Researcher: The target is a DUF86 domain-containing protein from Candidatus Woesearchaeota: MSRIKDKIKEIETYLEELTEIVPKDLSEYAENKLIKAACERYFEKIIEATTDLAFLIISSKKLEIPQEDIDAFKILFKHEFISEELCEKLKQAKGMRNILAHQYGIIDDEIVFESLNNELEKDIKHFLKMINIF

The starting nanobody, numbered sequentially like the target, is: QVQLAESGGGLVQPGGSLRLSCSASGGDFDFALEGWYRQAPGKQRELVASIFGYLGGRTNYADSVKGRFTISRDNVEKRVYLEMNNLKPEDTAVYYCNAVTEKGEYWGQGTQVTVSS

Co-folded model of the target and the binder:
């Protein structure tokens, strides 16, 4: 079983666990510090694991090694594994992970809640579908 | 390396207006969050306004500036602006541009805004 397939399963498991934790409404999310902390940590874990998967693909396909000035998702876009739009969304999600992990800026609960319910799963599943074809 | 540069600061009378600009350079990156912070002498740096790239540009403002300040972003030129209207002496501070990208967090050098009669 490949390291790529193991990483994909890890990401899918995190997405399923996150879905079980995220409340249905904003007020429940915003008023519960334990739920917020758990959801933020899962966001971080999912983005970290997705980034790791990008590195595994780059290594497996013997693509150029990511440098400080070139993101791993940009390399995948350049080699036509993902679209420009998905690349941009994944890089923005990495930025959001940086906000959550390092407490940069002031976290807007509604934005995090909307990301968890409406954007994160969609973008990550889209990525998994695109790289699974190759 | 991402580099941020502020402009537009200066001296203005109470009730006046200023427009701050922050430009970004230094390679390939996408903004997750951009914002303006300010620091008055002897005080902690505080958020003034922010704009999120993720989920299409939601803005946030400090209560003290709501209705007077507007943050906006030019995605083509990679610039963020702070329109400051009806300025008050308590708005006097060094204003800093901040950005969070996939590469990390970055700060500008700061621009002085002084509101005095």
């Amino acid at each position: 079983m490949s390291r790529i397939k193991d990483k994909i399963k890890e990401i899918e498991t995190y997405l399923e666990e996150l879905t079980e934790i995220v409340p249905k409404d904003l007020s429940e999310y915003a008023e519960n510090k334990l739920i917020k902390a758990a959801c933020e940590r899962y966001f971080e874990k999912i983005i970290e694991a997705t980034t790791d998967l990008a590195f595994l693909i780059i290594s497996s396909k013997k693509l150029e090694i990511p440098q400080e000035d070139i993101d791993a998702f940009k390399i995948l876009f350049k080699h036509e594994f993902i679209s420009e739009e998905l690349c941009e969304k994944l890089k923005q999600a990495k930025g959001m992970r940086n906000i959550l992990a390092h407490q940069y800026g002031i976290i807007d609960d509604e934005i995090v809640f909307e990301s968890l319910n409406n954007e994160l799963e969609k973008d990550i599943k889209h990525f998994l579908k695109m790289i699974n074809i190759f | 390396q991402v580099q941020l540069a502020e402009s537009g600061g200066g001296l203005v009378q109470p009730g006046g207006s200023l427009r701050l600009s922050c430009s970004a350079s230094g390679g390939d990156f996408d903004f997750a969050l951009e914002g303006w912070y300010r620091q008055a002498p002897g005080k902690q740096r505080e958020l003034v306004a922010s704009i999120f790239g993720y989920l299409g540009g939601r803005t946030n403002y400090a209560d003290s500036v709501k209705g007077r300040f507007t943050i906006s972003r030019d995605n083509v030129e990679k610039r963020v602006y702070l329109e400051m209207n009806n300025l008050k002496p308590e708005d006097t501070a060094v204003y800093y541009c901040n950005a969070v990208t996939e590469k990390g967090e970055y700060w500008g050098q700061g621009t002085q805004v002084t509101v005095s009669s």

Modeller: All the structures and outcomes here are computational predictions, assessed at the binding interface rather than measured.

Researcher: What happens with binder Asp30 to Gly in CDR1, plus Tyr54 to His in CDR2? Asp30 forms a salt bridge with target Lys91, and Tyr54 lies against target Phe43, Gln92, Ala93, Met96, Ser115 and Glu119.

Modeller: The variant is predicted to bind worse. Gly30 loses the bridge, and His54 packs only against Gln92. Either loss could be responsible.

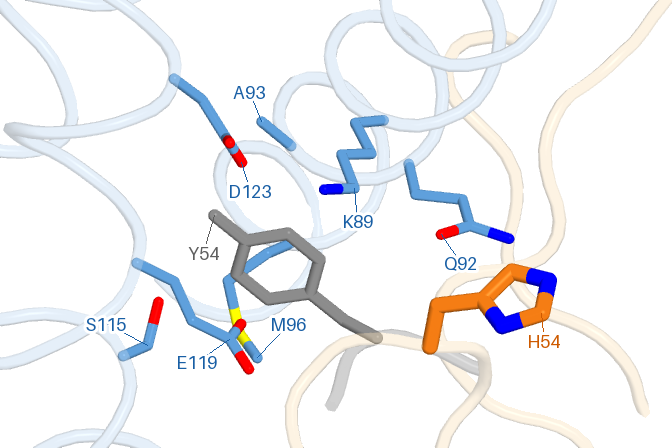
Binder Tyr54 to His near target Gln92, Met96 and Glu119, with the old side chain gray, the new one orange and target residues blue. Throughout, dashed lines are the polar contacts of just the one model drawn; the text follows the consensus of the predictions, so the two can differ.

Researcher: And Asp28 to Asn with Leu55 to Val? In CDR1, Asp28 pairs with target Lys74 and Lys91; in CDR2, Leu55 rests on target Ile111, Glu114 and Ser115.

Modeller: Together they are expected to hurt. Neutral Asn28 only grazes the lysines, and the shorter Val55 no longer reaches Ser115. Lost charge, lost reach or both may matter.

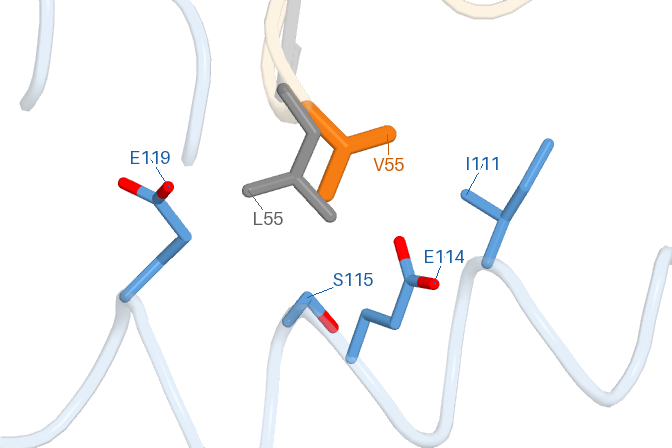
Binder Leu55 to Val beside target Ile111, Glu114 and Ser115.

Researcher: Suppose that lysine-pairing Asp28 goes to Ser, alongside Leu33 to Ile, where CDR1 meets target Ile99.

Modeller: That variant is far less likely to bind, by the model, and has no reliable placement on the target. Serine removes a charge and isoleucine branches nearer the backbone, but their effects can't be separated.

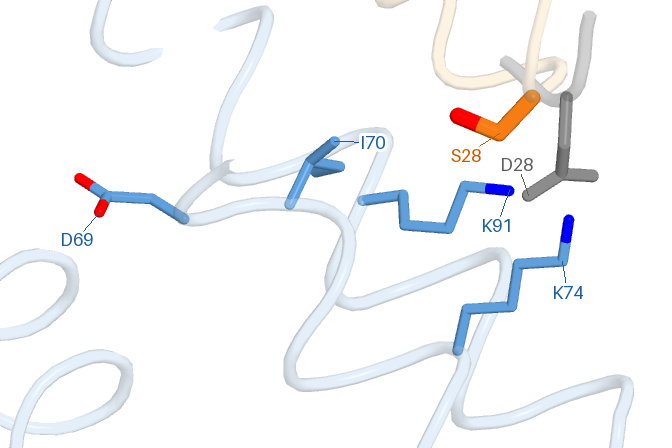
Binder Asp28 to Ser near target Lys74 and Lys91.

Researcher: What about Glu102 to Ala in CDR3? The glutamate bridges to target Lys91, packs against Lys94 and makes a backbone hydrogen bond to Asn98, though it sits near the like-charged Asp71.

Modeller: The swap is predicted to weaken binding. Ala102 keeps only the Lys94 contact, and neighbouring binder Lys103 lets go of target Asp69. The glutamate's attractions seem to outweigh any repulsion.

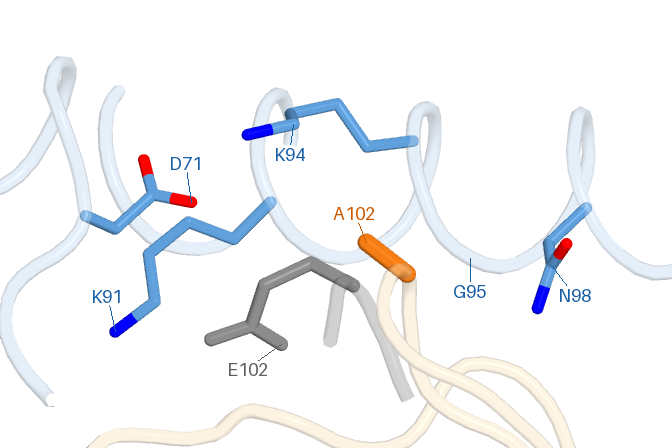
Binder Glu102 to Ala among target Asp71, Lys91, Lys94 and Asn98.

Researcher: Binder Gly104, also in CDR3, just brushes target Asn98 and Tyr104. How does Gly104 to Leu fare?

Modeller: It is predicted to bind more weakly. Leucine adds no real packing, while binder Val100 loses target Ile99 and binder Asp28 loses its Lys91 bridge. The loop may depend on glycine's small size or backbone freedom.

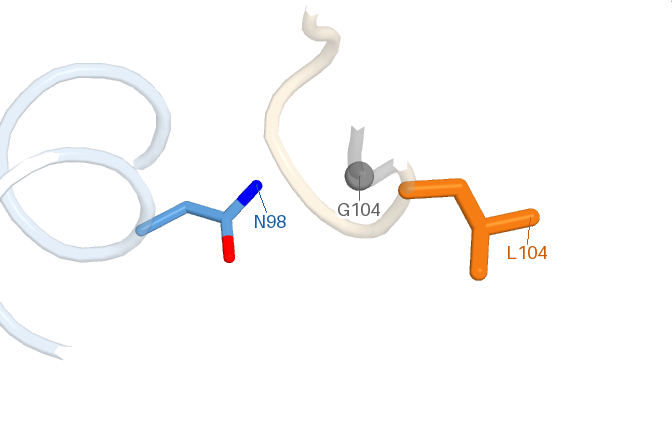
Binder Gly104 to Leu near target Asn98.

Researcher: And Val100 to Arg? That CDR3 valine sits against target Ile99 and Tyr104.

Modeller: The model makes binding much less likely and settles on no dependable arrangement. A long, charged side chain probably suits this hydrophobic spot poorly.

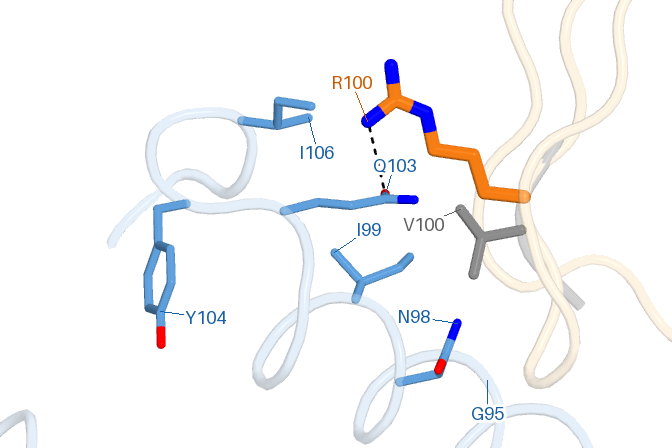
Binder Val100 to Arg near target Asn98, Ile99 and Tyr104.

Researcher: Take Tyr54 to Leu, replacing the ring that spans target Phe43, Met96 and their neighbours.

Modeller: It is expected to hurt. Like histidine, leucine packs only against Gln92. Hydrophobic character alone seems insufficient; the site appears to need a larger side chain.

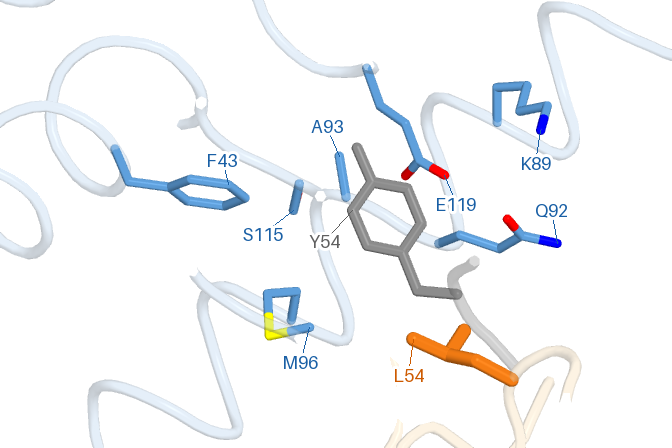
Binder Tyr54 to Leu near target Phe43, Gln92 and Met96.

Researcher: What does Phe31 to Asn do? This CDR1 residue makes only glancing contact with target Gln92.

Modeller: Predicted binding is far worse, with no trustworthy model of the complex. So little contact doesn't explain that. Phe31 may support the loop's own shape.

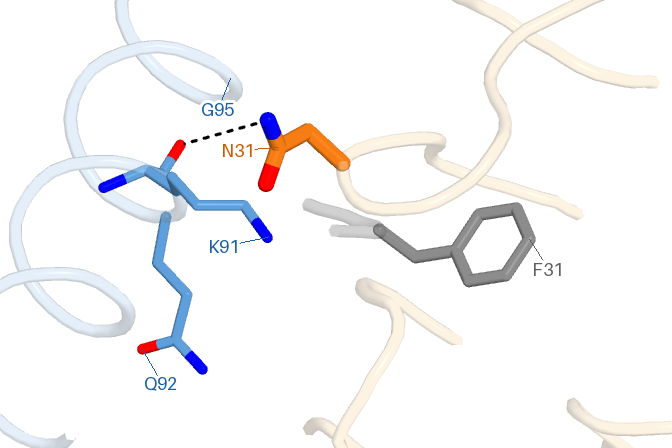
Binder Phe31 to Asn near target Lys91, Gln92 and Gly95.

Researcher: How about Glu102 to Asp, keeping the charge on the residue that bridges to target Lys91?

Modeller: The variant is less likely to bind, by the model. Asp102 retains the Lys94 and Asn98 contacts and stays near Asp71, but the Lys91 bridge disappears. As with alanine, binder Lys103 loses target Asp69. Reach apparently matters as well as charge.

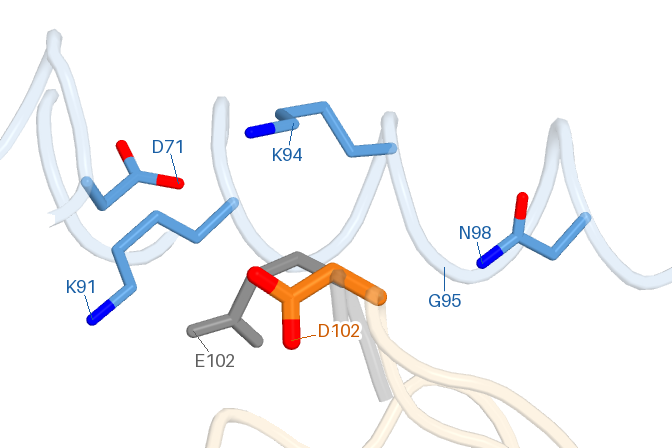
Binder Glu102 to Asp among target Asp71, Lys91, Lys94 and Asn98.

Researcher: Consider Leu55 to Asn with Val100 to Ile. The leucine covers target Ile111, Glu114 and Ser115, and the valine meets Ile99 and Tyr104.

Modeller: The pair is predicted to weaken binding greatly, leaving the nanobody's position uncertain. Asparagine is a polar replacement beside hydrophobic Ile111, and isoleucine adds bulk; either could contribute.

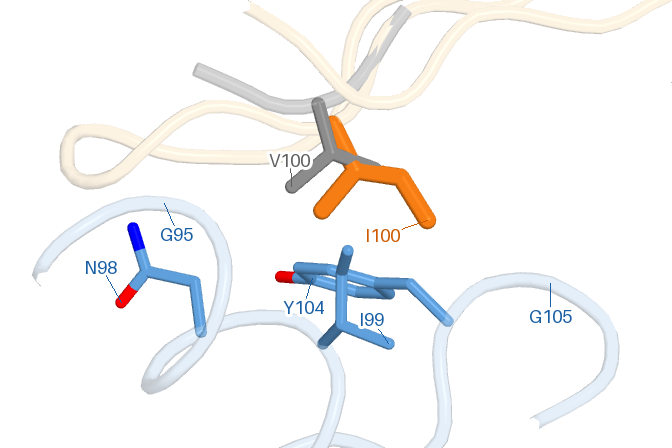
Binder Val100 to Ile near target Ile99 and Tyr104, with the variant laid onto the earlier design's pose.

Researcher: And Tyr54 to Trp, where the tyrosine contacts target Phe43, Gln92, Ala93, Met96, Ser115 and Glu119?

Modeller: This variant is predicted to bind more tightly and becomes the working design. Trp54 keeps those contacts, adds packing against target Lys89 and Leu120, and hydrogen bonds to Asp123 and the Lys89 backbone. Binder Arg58 loses its bridge to target Glu110, but the broad ring probably compensates by filling a site that histidine and leucine leave partly empty.

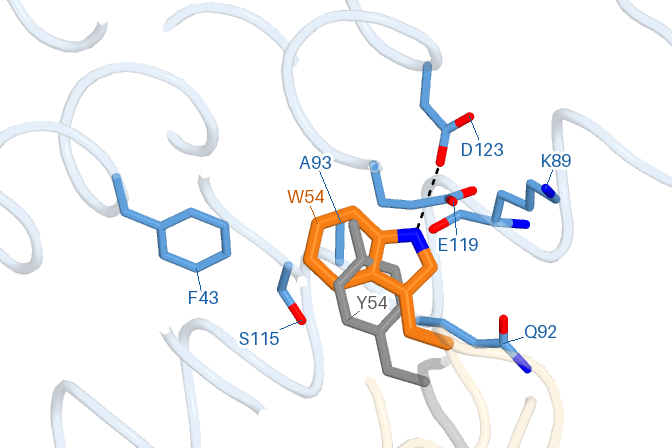
Binder Tyr54 to Trp among target Phe43, Lys89, Gln92 and Asp123.

Researcher: With Trp54 in place, what about Val100 to Ile alone, against target Ile99 and Tyr104?

Modeller: It is predicted to bind worse than the working design. Ile100 touches the same residues, but binder Glu105 loses a hydrogen bond to the backbone of target Gly105. Even a little extra bulk may nudge CDR3 out of position.

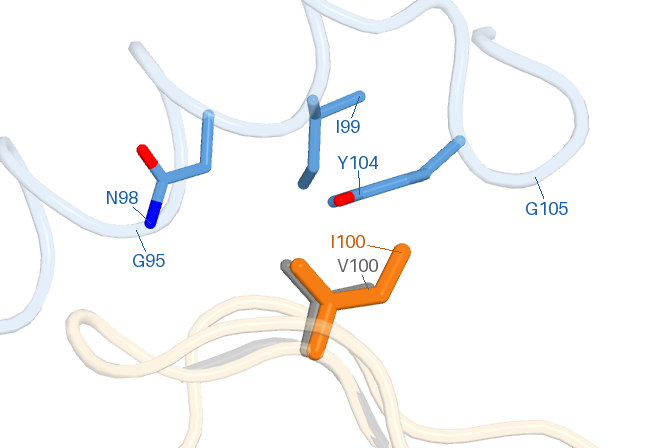
Binder Val100 to Ile beside target Ile99, Tyr104 and Gly105.

Researcher: What if Val100 to Ile comes with Gly104 to Ala? The valine packs against target Ile99 and Tyr104, while the glycine skims Asn98 and Tyr104.

Modeller: That is expected to hurt badly. Both positions keep their contacts, yet binder Glu102 loses its Lys91 bridge and binder Lys103 its hydrogen bond to target Asp69. The drop exceeds that of Ile100 alone, suggesting that even a methyl at binder position 104 disturbs the loop in this setting.

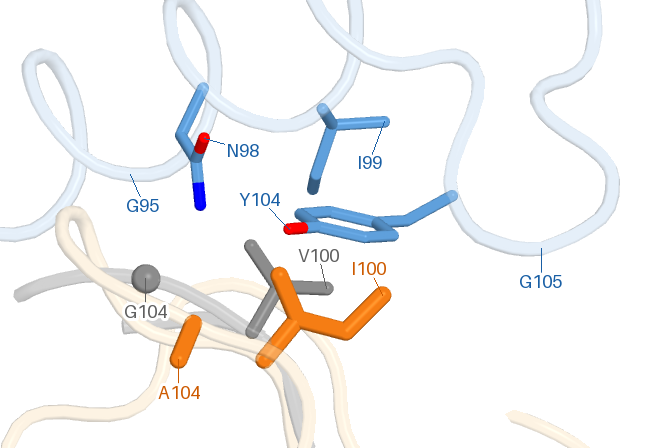
Binder Val100 to Ile and Gly104 to Ala near target Asn98, Ile99 and Tyr104.

Researcher: How does Phe52 to Trp do in CDR2? In the working design, Phe52 nestles against target Met96, Ile107 and Ile111.

Modeller: The swap is predicted to weaken binding. Trp52 trades Ile107 for Ile99, while binder Trp54 loses target Lys89 and Leu120. The larger ring probably shifts the loop and partly unseats Trp54.

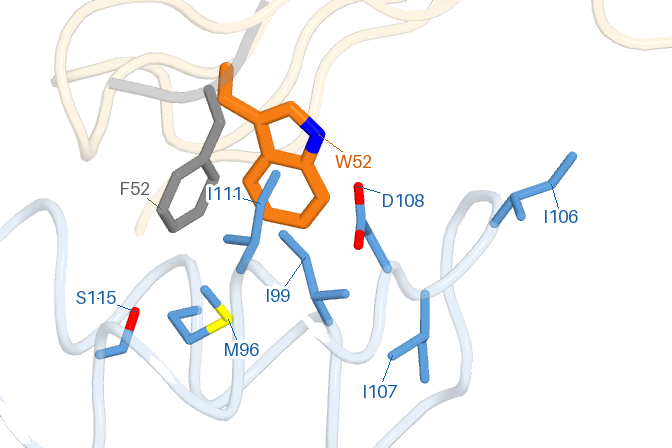
Binder Phe52 to Trp among target Met96, Ile99, Ile107 and Ile111.

Researcher: And Phe52 to Trp, on that same hydrophobic patch, with Glu105 to Gln? In CDR3, Glu105 lies against target Tyr104 and hydrogen bonds to the Gly105 backbone.

Modeller: By the model, this pair is less likely to bind. Trp52 makes the same trade, Gln105 loses the Gly105 bond, and binder Trp54 again loses its hydrogen bond to target Lys89. New bonds elsewhere, including binder Asn60 to target Asp108, apparently don't compensate.

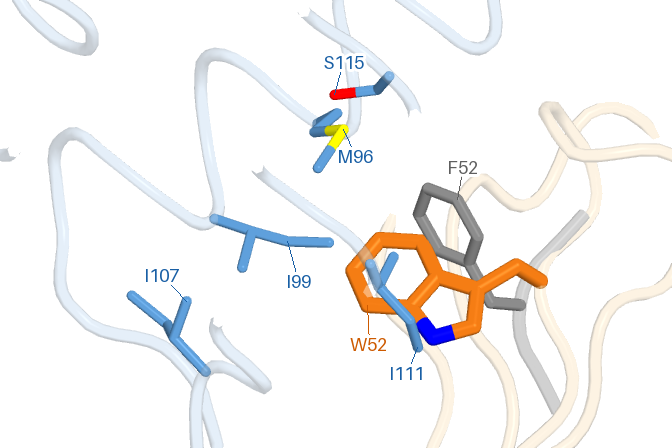
Binder Phe52 to Trp near target Met96, Ile99 and Ile111.

Researcher: What about Glu105 to Gln by itself, where the binder meets target Tyr104 and Gly105?

Modeller: It is predicted to bind more weakly. Here glutamine keeps both contacts, so they don't explain the result. Binder Glu102 loses its Lys91 bridge, hinting at an indirect effect along CDR3.

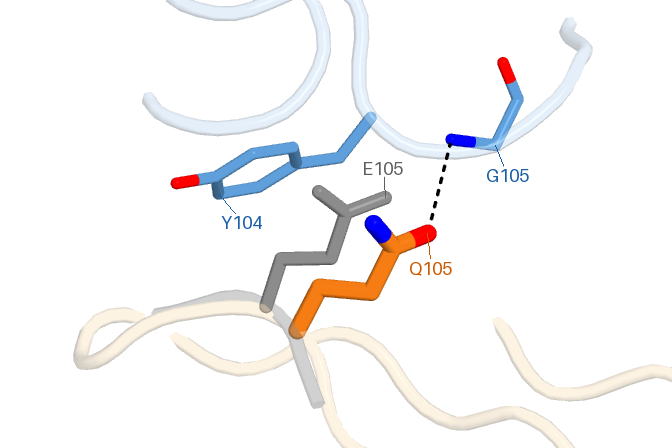
Binder Glu105 to Gln beside target Tyr104 and Gly105.

Researcher: Take Gly56 to Asn in CDR2 with Thr101 to Asp in CDR3. The glycine has no consistent target contact, and the threonine makes a backbone hydrogen bond to target Asn98.

Modeller: The pair is predicted to strengthen binding, so both swaps join Trp54 in the working design. Asn56 hydrogen bonds to target Lys89, Asp101 keeps the Asn98 bond, and binder Arg58 regains its Glu110 bridge. The added polar contacts plausibly help, but neither swap can be credited separately.

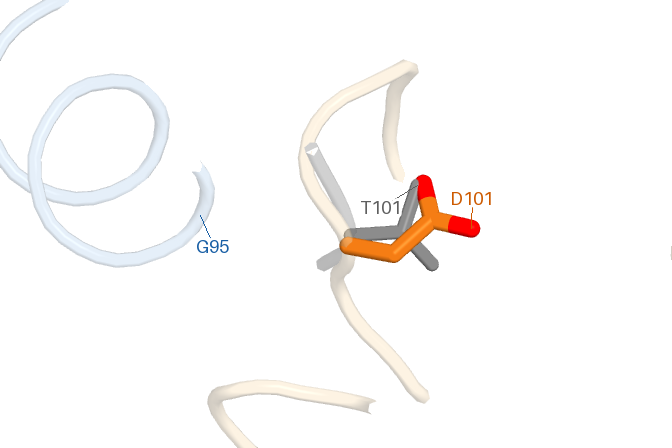
Binder Thr101 to Asp near target Gly95.

Researcher: And Leu33 to Trp with Gly104 to Tyr? The leucine rests on target Ile99, and the glycine lightly touches target Asn98 and Tyr104.

Modeller: Binding is predicted to be much worse. Trp33 still meets Ile99 and the new tyrosine merely grazes Asn98. Binder Glu102 loses its bonds to Lys91 and Asn98, and binder Phe52 loses target Ile107. Either bulky ring could be crowding the loops.

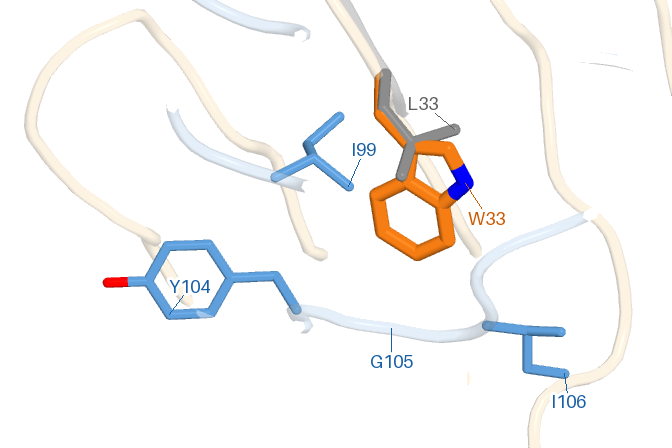
Binder Leu33 to Trp near target Ile99, Tyr104 and Ile106.

Researcher: Which design comes out best overall?

Modeller: The one carrying Tyr54 to Trp, Gly56 to Asn and Thr101 to Asp. It is predicted to bind far better than the start, with moderate confidence in the modelled interface. Its sequence is: QVQLAESGGGLVQPGGSLRLSCSASGGDFDFALEGWYRQAPGKQRELVASIFGWLNGRTNYADSVKGRFTISRDNVEKRVYLEMNNLKPEDTAVYYCNAVDEKGEYWGQGTQVTVSS

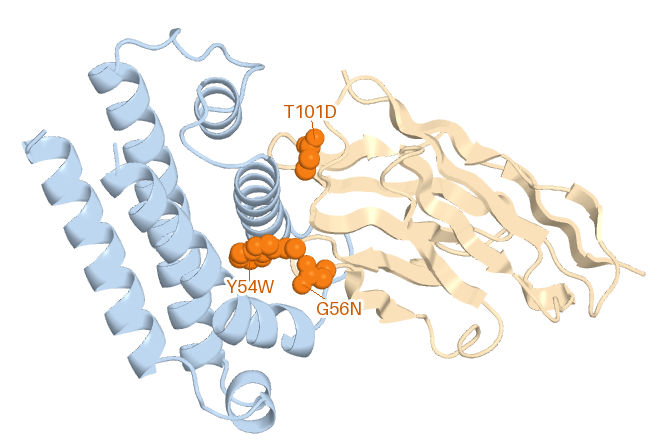
The whole final complex, with the target pale blue, the binder pale orange and the side chains that differ from the start as orange spheres.

Researcher: So what does this target want from a binder?

Modeller: The predictions favor a large aromatic at binder position 54, with tryptophan the best of those tried, lying between target Phe43, Met96 and Leu120 and hydrogen bonding at the site's edge. Around it, binder Phe52 and Leu55 cover target Ile111, while binder Leu33 and a compact Val100 cover target Ile99.

They also favor acidic side chains facing the target's lysines: binder Asp28 and Asp30, and at 102 a glutamate long enough to reach Lys91. Binder Arg58 complements target Glu110 and Glu114. Asn56 and Asp101 are favored as a pair, and the binder's Glu105, Phe31 and Gly104 are best kept, although the last two make little contact.

The predictions argue against shrinking binder position 54, enlarging 52, 100 or 104, and shortening 102. Swaps at 28, 30, 33 and 55 fare worse only in combinations, so caution there is less firmly grounded.